# Interface changes in a minibinder against an HTH cro/C1-type domain-containing protein

The target was an HTH cro/C1-type domain-containing protein, or one domain of it.

Target sequence: MPIIVNLDVMMAKRKISLGELAEKIDLTPANLSILKTGKAKAIRFSTLEAICKELDCQSGDILEYREENE

Starting binder: GSIEKIADKLDASEDLDAATLFDAVVEVTGVTEDFDVDDDGILSKLLNAAADKANDTDDNKKALKNVAKVLAANNDDATKGIDTIRKAKDALS

Here is the predicted structure of the unmutated complex.
């Protein structure tokens, strides 16, 4: 997949659990788990903003485009 | 059927959570739904879509629909969904 989700990296850097983050951004733990494991196909800008605010980071810290060598 | 295959994948997993349930359903049924992380009831919607997609018996499709109903009634609690799948496997065996 060309879009990599680095939520787990940022959560580790900020030492915040999945349950704690889900509560703070008003998502269910199930939905946040689906995002963290790269299963989701879309995210709203408002949700991305809430994540960036809670993790004190930029959107590029969460979503990374990685080009495959082909 | 699909219920047995999903239950077997879940029994082989060390972690039983939403992501594990998601993967087992996708791998067994081939469902290809695009989910927004902000969607209500992602797991419930996945199970409904899987039931419609699955090349399976009517009994297995009904069981998948029932799992979806349990998830919807329980705010996508993955543990309740997994328990329901295991009970359905026993009932269909």
């Amino acid at each position: 997949m060309p879009i990599i989700v680095n939520l787990d990296v940022m959560m580790a850097k900020r030492k915040i659990s999945l349950g704690e983050l889900a509560e703070k951004i008003d998502l269910t733990p199930a939905n946040l788990s689906i995002l963290k494991t790269g299963k989701a196909k879309a995210i709203r800008f408002s949700t991305l903003e809430a994540i960036c605010k809670e993790l004190d980071c930029q959107s590029g810290d969460i979503l990374e485009y990685r080009e495959e060598n082909e | 059927g699909s219920i047995e295959k999903i239950a077997d994948k879940l029994d082989a997993s060390e972690d039983l959570d939403a992501a594990t349930l998601f993967d087992a359903v996708v791998e067994v049924t081939g469902v290809t739904e695009d989910f927004d992380v902000d969607d209500d009831g992602i797991l419930s919607k996945l199970l409904n879509a899987a039931a419609d997609k699955a090349n399976d018996t009517d009994d297995n499709k009904k069981a998948l629909k029932n799992v979806a109903k349990v998830l919807a009634a329980n705010n996508d609690d993955a543990t309740k969904g997994i328990d329901t799948i295991r009970k359905a496997k026993d009932a269909l065996s």

All structures and binding effects described here were predicted, not measured.

## Trial 1

D36G/V37L/L43F was predicted to bind worse than the starting design, which remained the reference. In the binder's loop, Asp36 had rested on target Ala42, and Val37 against target Asn31, Leu35 and Ile43. The variant could not be placed reliably, so crowding by the longer leucine was only one possible cause.

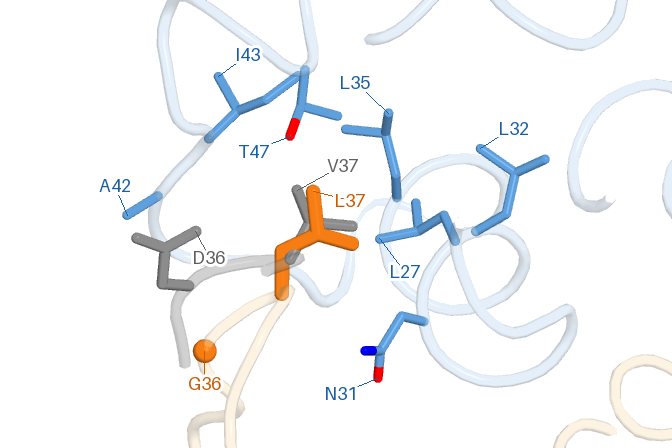
V37L and D36G, with old side chains gray and new orange, near target Asn31, Leu35, Ala42 and Ile43 in blue. The close-ups each come from a single predicted structure, whose polar contacts are dashed; the discussion ignores those that don't recur across predictions.

## Trial 2

D39N/I42E/D76E gave a predicted loss. Ile42, in binder helix 3, had packed against target Asn31 and Ile34. The new contacts were uncertain, but a charged glutamate probably made a poor partner for that nonpolar isoleucine.

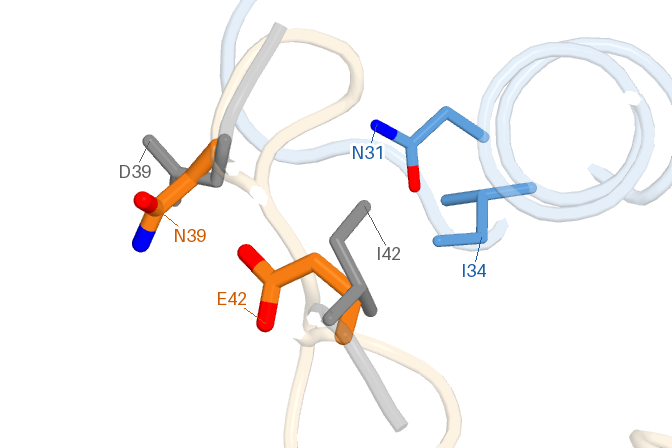
I42E and D39N beside target Asn31 and Ile34.

## Trial 3

A18W/F22E/D34W/I42Y was predicted to diminish binding. In binder helix 2, Ala18 had met target Ala30, and Phe22 had covered target Ile34 and Lys39. No dependable binding mode emerged, perhaps because three new aromatic side chains were hard to accommodate.

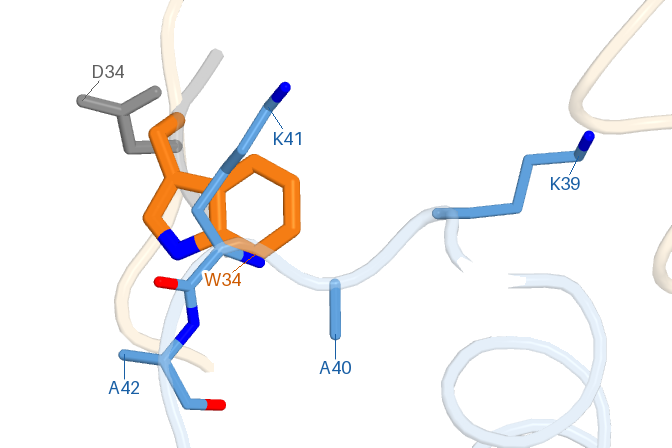
D34W, overlaid on the reference pose, near target Lys39, Lys41 and Ala42.

## Trial 4

A18M/L43R/N75D was predicted to destabilize the complex. Binder Ala18 had sat against target Ala30, which binder Leu43 only grazed. Longer side chains may have held the helices off this spot, although the variant's placement was unresolved.

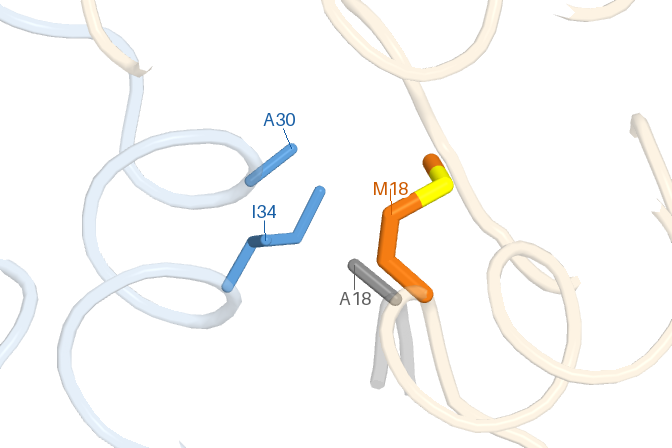
A18M near target Ala30 and Ile34.

## Trial 5

A predicted loss followed A19L/D36Y/I42N/D76I. Binder Ala19 had contacted target Thr37, and binder Ile42 had lain against target Ile34. The new geometry was unclear; polar asparagine plausibly gave up nonpolar packing, but the other changes could also have mattered.

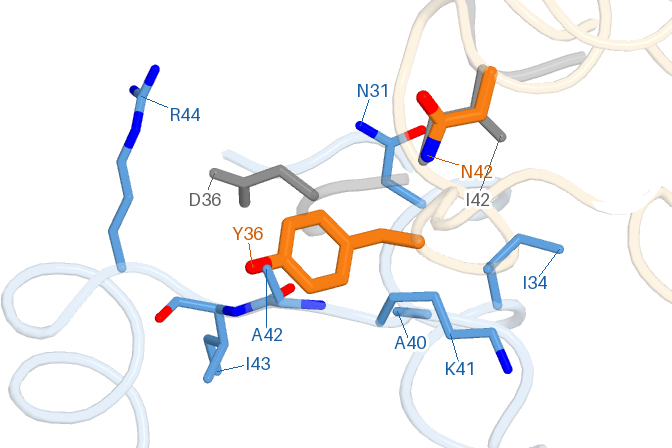
D36Y and I42N, overlaid on the reference pose, near target Asn31, Ile34 and Ala42.

## Trial 6

A19S/F35Q/D39Y was predicted to be damaging. The binder loop had formed backbone hydrogen bonds from Phe35 to target Lys41 and Ala42, and from Asp39 to target Asn31. Such bonds depend on loop shape, which the new side chains might have disturbed, though no trustworthy structure showed this.

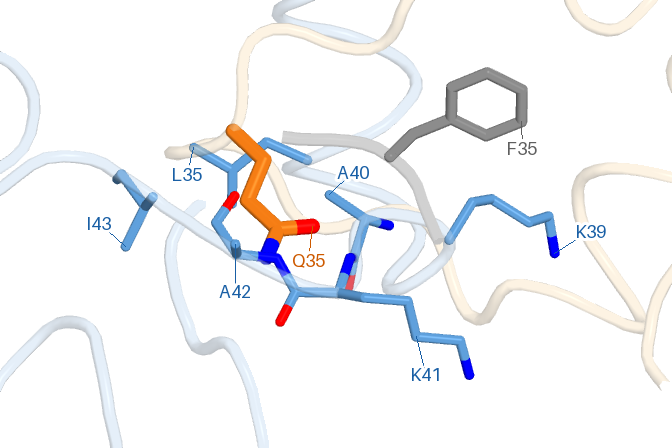
F35Q, overlaid on the reference pose, near target Lys39, Lys41 and Ala42.

## Trial 7

F22D/V37A/N75S was predicted to be tolerated, leaving binding about level, and was not kept. It removed the binder's Phe22 ring from target Ile34 and trimmed binder Val37, which had met target Leu35 and Ile43. The variant had no well-defined placement, and the contacts did not explain the neutral result.

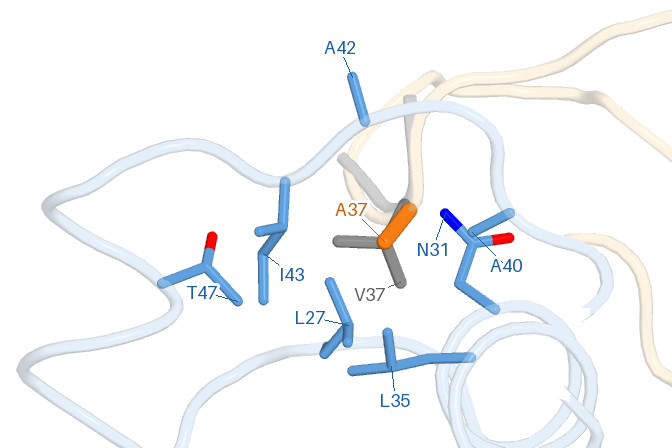
V37A among target Asn31, Leu35, Ala42 and Ile43.

## Trial 8

F22R/F35L/D38E was predicted to bind worse. Binder Asp38 had hydrogen-bonded to target Thr47 and the backbone of target Arg44, a spacing that the longer glutamate might overshoot. Arginine at binder position 22 could also have repelled target Lys39. The modelled complex was too uncertain to settle either idea.

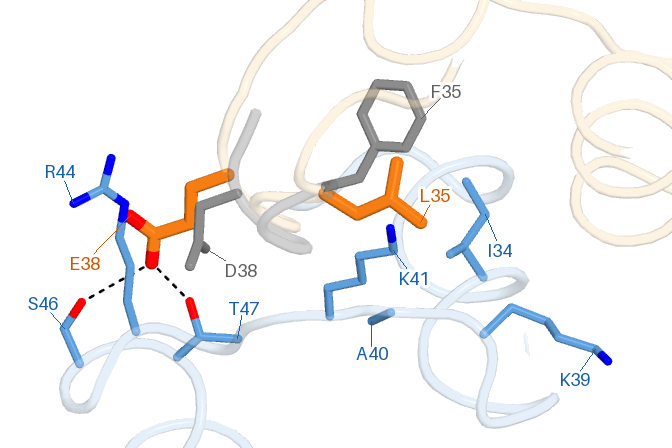
D38E and F35L near target Ile34, Lys39, Arg44 and Thr47.

## Trial 9

F22V/E33G/I42L brought a large predicted gain and became the reference. Binder Val22 packed against target Ser33 and Ile34, whereas phenylalanine had reached Ile34 and Lys39. Binder Leu42 kept the contacts with target Asn31 and Ile34. Binder Gly33 brushed target Lys39 and Lys41, where glutamate had made no lasting contact.

Elsewhere on helix 2, Ala18 gained target Pro29, Val26 gained target Lys39, and Asp23 switched its salt bridge from target Lys39 to Lys36. Binder Ala19 and Asp34 lost their packing on target Thr37 and Lys41, respectively. The smaller valine may have let the helix settle differently, but no change was tested alone.

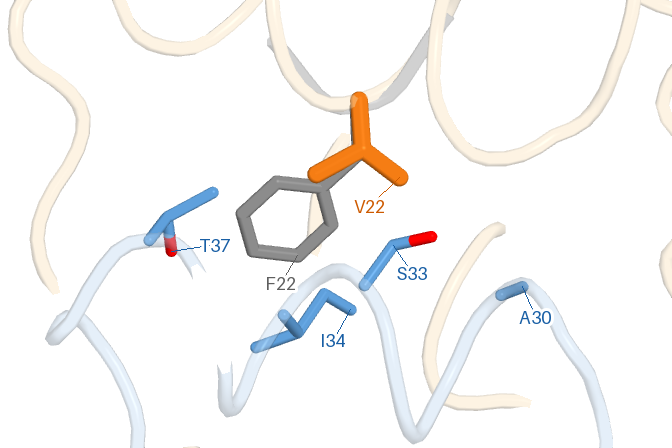
F22V, with the old binder overlaid on the new pose, near target Ala30, Ser33, Ile34 and Thr37.

## Trial 10

A19H/V26T/G33D/L42Y was predicted to diminish binding sharply. Binder Val26 had leaned on target Lys39, and binder Leu42 on target Asn31 and Ile34. Threonine added polarity and tyrosine bulk, either of which could have spoiled that packing; no clear arrangement replaced it.

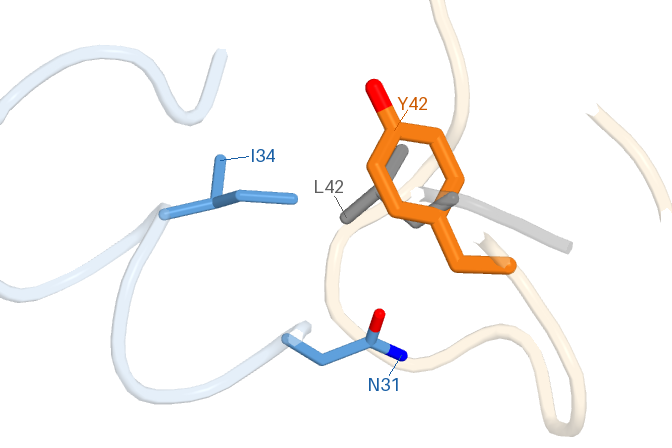
L42Y beside target Asn31 and Ile34.

## Trial 11

V37N/L42H/L43M produced a large predicted loss. Binder Val37 had nestled among target Leu27, Leu35 and Ile43, while binder Leu42 and Leu43 met target Ile34 and Ala30, respectively. The new contacts were indeterminate, but asparagine and histidine probably suited these nonpolar surroundings poorly.

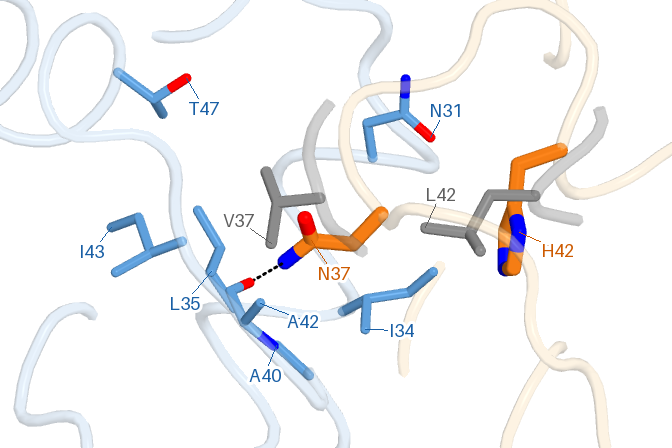
V37N and L42H near target Asn31, Ile34, Leu35 and Ile43.

## Trial 12

V26R/F35K/L46D was predicted to destabilize the complex severely. Binder Val26 and Phe35 had both touched target Lys39, and binder Phe35 and Leu46 had covered target Ile34. The variant found no convincing fit, possibly because it brought positive charges to a lysine and a negative charge to a hydrophobic patch.

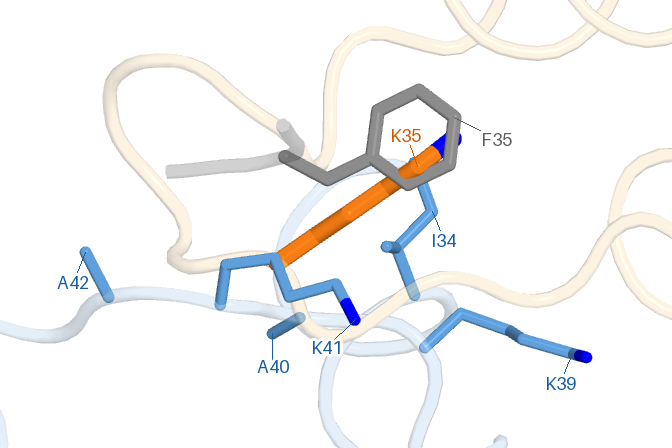
F35K, overlaid on the reference pose, near target Ile34, Lys39 and Lys41.

## Trial 13

With A18V/G33W/D39S, the design was predicted to bind far worse. Binder Ala18 had fitted against target Pro29 and Ala30, where branched valine may have lacked room. Replacing binder Gly33 could also have restricted the loop, although the variant's structure was too doubtful to tell.

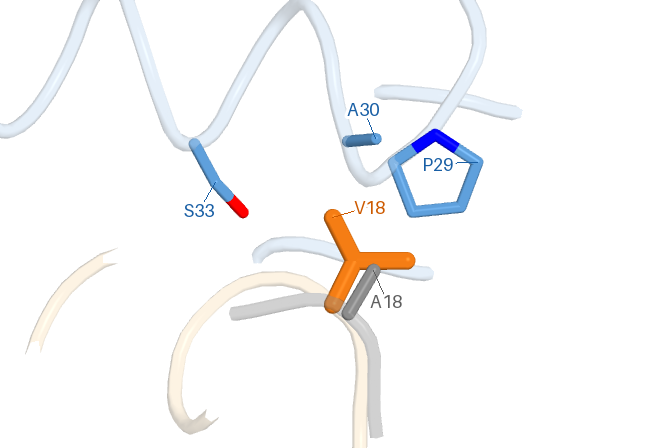
A18V, overlaid on the reference pose, near target Pro29, Ala30 and Ser33.

## Trial 14

A19D/V37F/L42T/D52N was predicted to be highly damaging. No reliable complex was obtained. Phenylalanine may have overfilled the space binder Val37 had occupied by target Leu35 and Ile43, while threonine offered target Ile34 less nonpolar surface than binder Leu42 had.

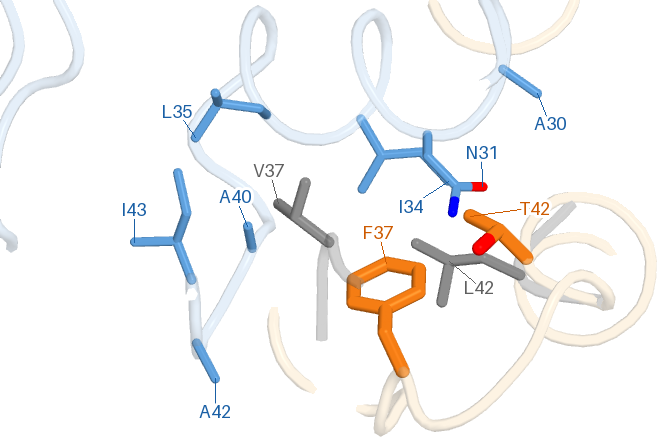
V37F and L42T, overlaid on the reference pose, near target Asn31, Ile34, Leu35 and Ile43.

## Trial 15

A18M/V26E/D34E/D38E led to a steep predicted loss. Every change lengthened a side chain, and the binder's position became uncertain. The extra reach might have upset the fit of binder Ala18 at target Pro29 and Ala30, or the hydrogen bonds from binder Asp38 to target Arg44 and Thr47.

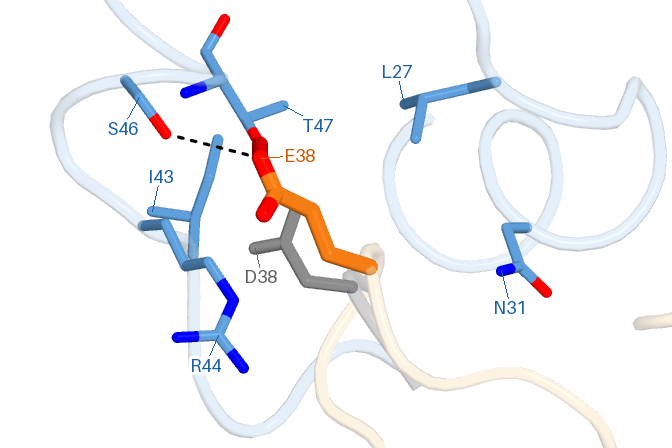
D38E near target Arg44, Ser46 and Thr47.

## Trial 16

A18G/T32D/L47F/K69T was predicted to boost binding greatly and became the reference. In the binder loop, Asp32 formed a salt bridge with target Lys39, which threonine had only skimmed. Binder Gly18 retained just a light touch on target Pro29 and Ala30, against which binder Ala19 and Val22, respectively, now packed. Binder Asp23 added a hydrogen bond to target Ser33, while binder Val37 lost target Leu27 and binder Leu46 lost target Ile34.

The new charge pair and a reseated helix 2 were plausible causes. Binder Phe47 and Thr69, in helices 3 and 4, made no consistent target contact, like their predecessors, but could have helped indirectly.

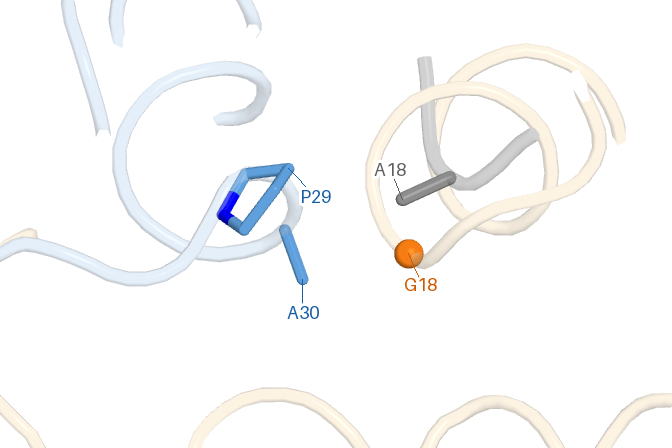
A18G beside target Pro29 and Ala30.

## Trial 17

A19D/D23T/V37D was predicted to bind far worse and was not kept. Threonine could not preserve the salt bridge from binder Asp23 to target Lys36. The aspartates put charge where binder Ala19 had met target Pro29 and binder Val37 had met target Leu35 and Ile43. Any of these may have been costly, but the new contacts were unresolved.

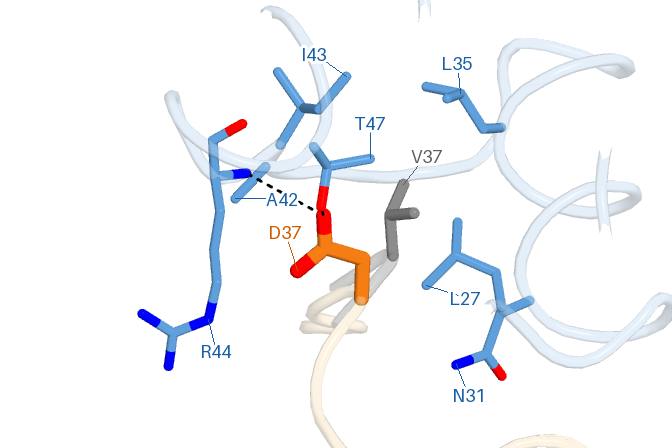
V37D among target Asn31, Leu35, Ala42 and Ile43.

## Final design and target preferences

The best design came from trial 16 and was predicted to bind far better than the start. It carried A18G/F22V/T32D/E33G/I42L/L47F/K69T.

Final binder: GSIEKIADKLDASEDLDGATLVDAVVEVTGVDGDFDVDDDGLLSKLFNAAADKANDTDDNKKALKNVATVLAANNDDATKGIDTIRKAKDALS

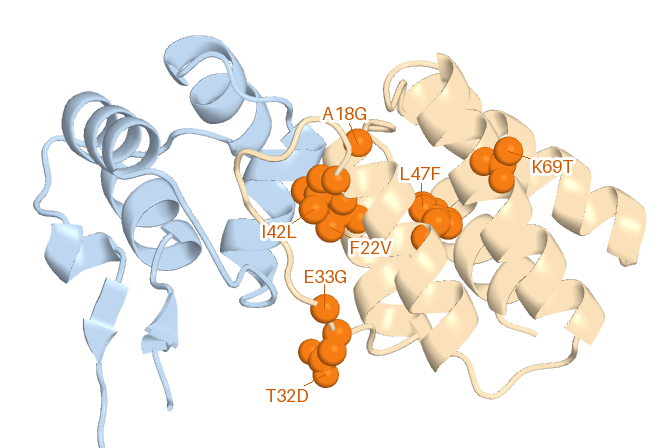
The final complex, with the target pale blue, the binder pale orange and side chains differing from the start as orange spheres.

The predictions favored a binder loop that paired its backbone, at Phe35 and Val37, with target Lys41 and Ala42. Its side chains supplied an aromatic ring at 35 for target Ile34 and Lys39, a compact nonpolar group at 37 for target Leu35 and Ile43, and a short acid at 38 for target Arg44 and Thr47.

Around that loop, the favored binder had small residues at 18 and 19 by target Pro29, aliphatic residues at 22 and 42 on target Ile34, valine at 26 and glycine at 33. Its aspartates at 23 and 32 paired with target Lys36 and Lys39.

The predictions disfavored designs with added bulk at binder position 18, polar or aromatic residues at 42, larger or polar residues at 37, glutamate at 38, or positive charge near target Lys39. Because changes always came in groups, each single-position preference remained an inference.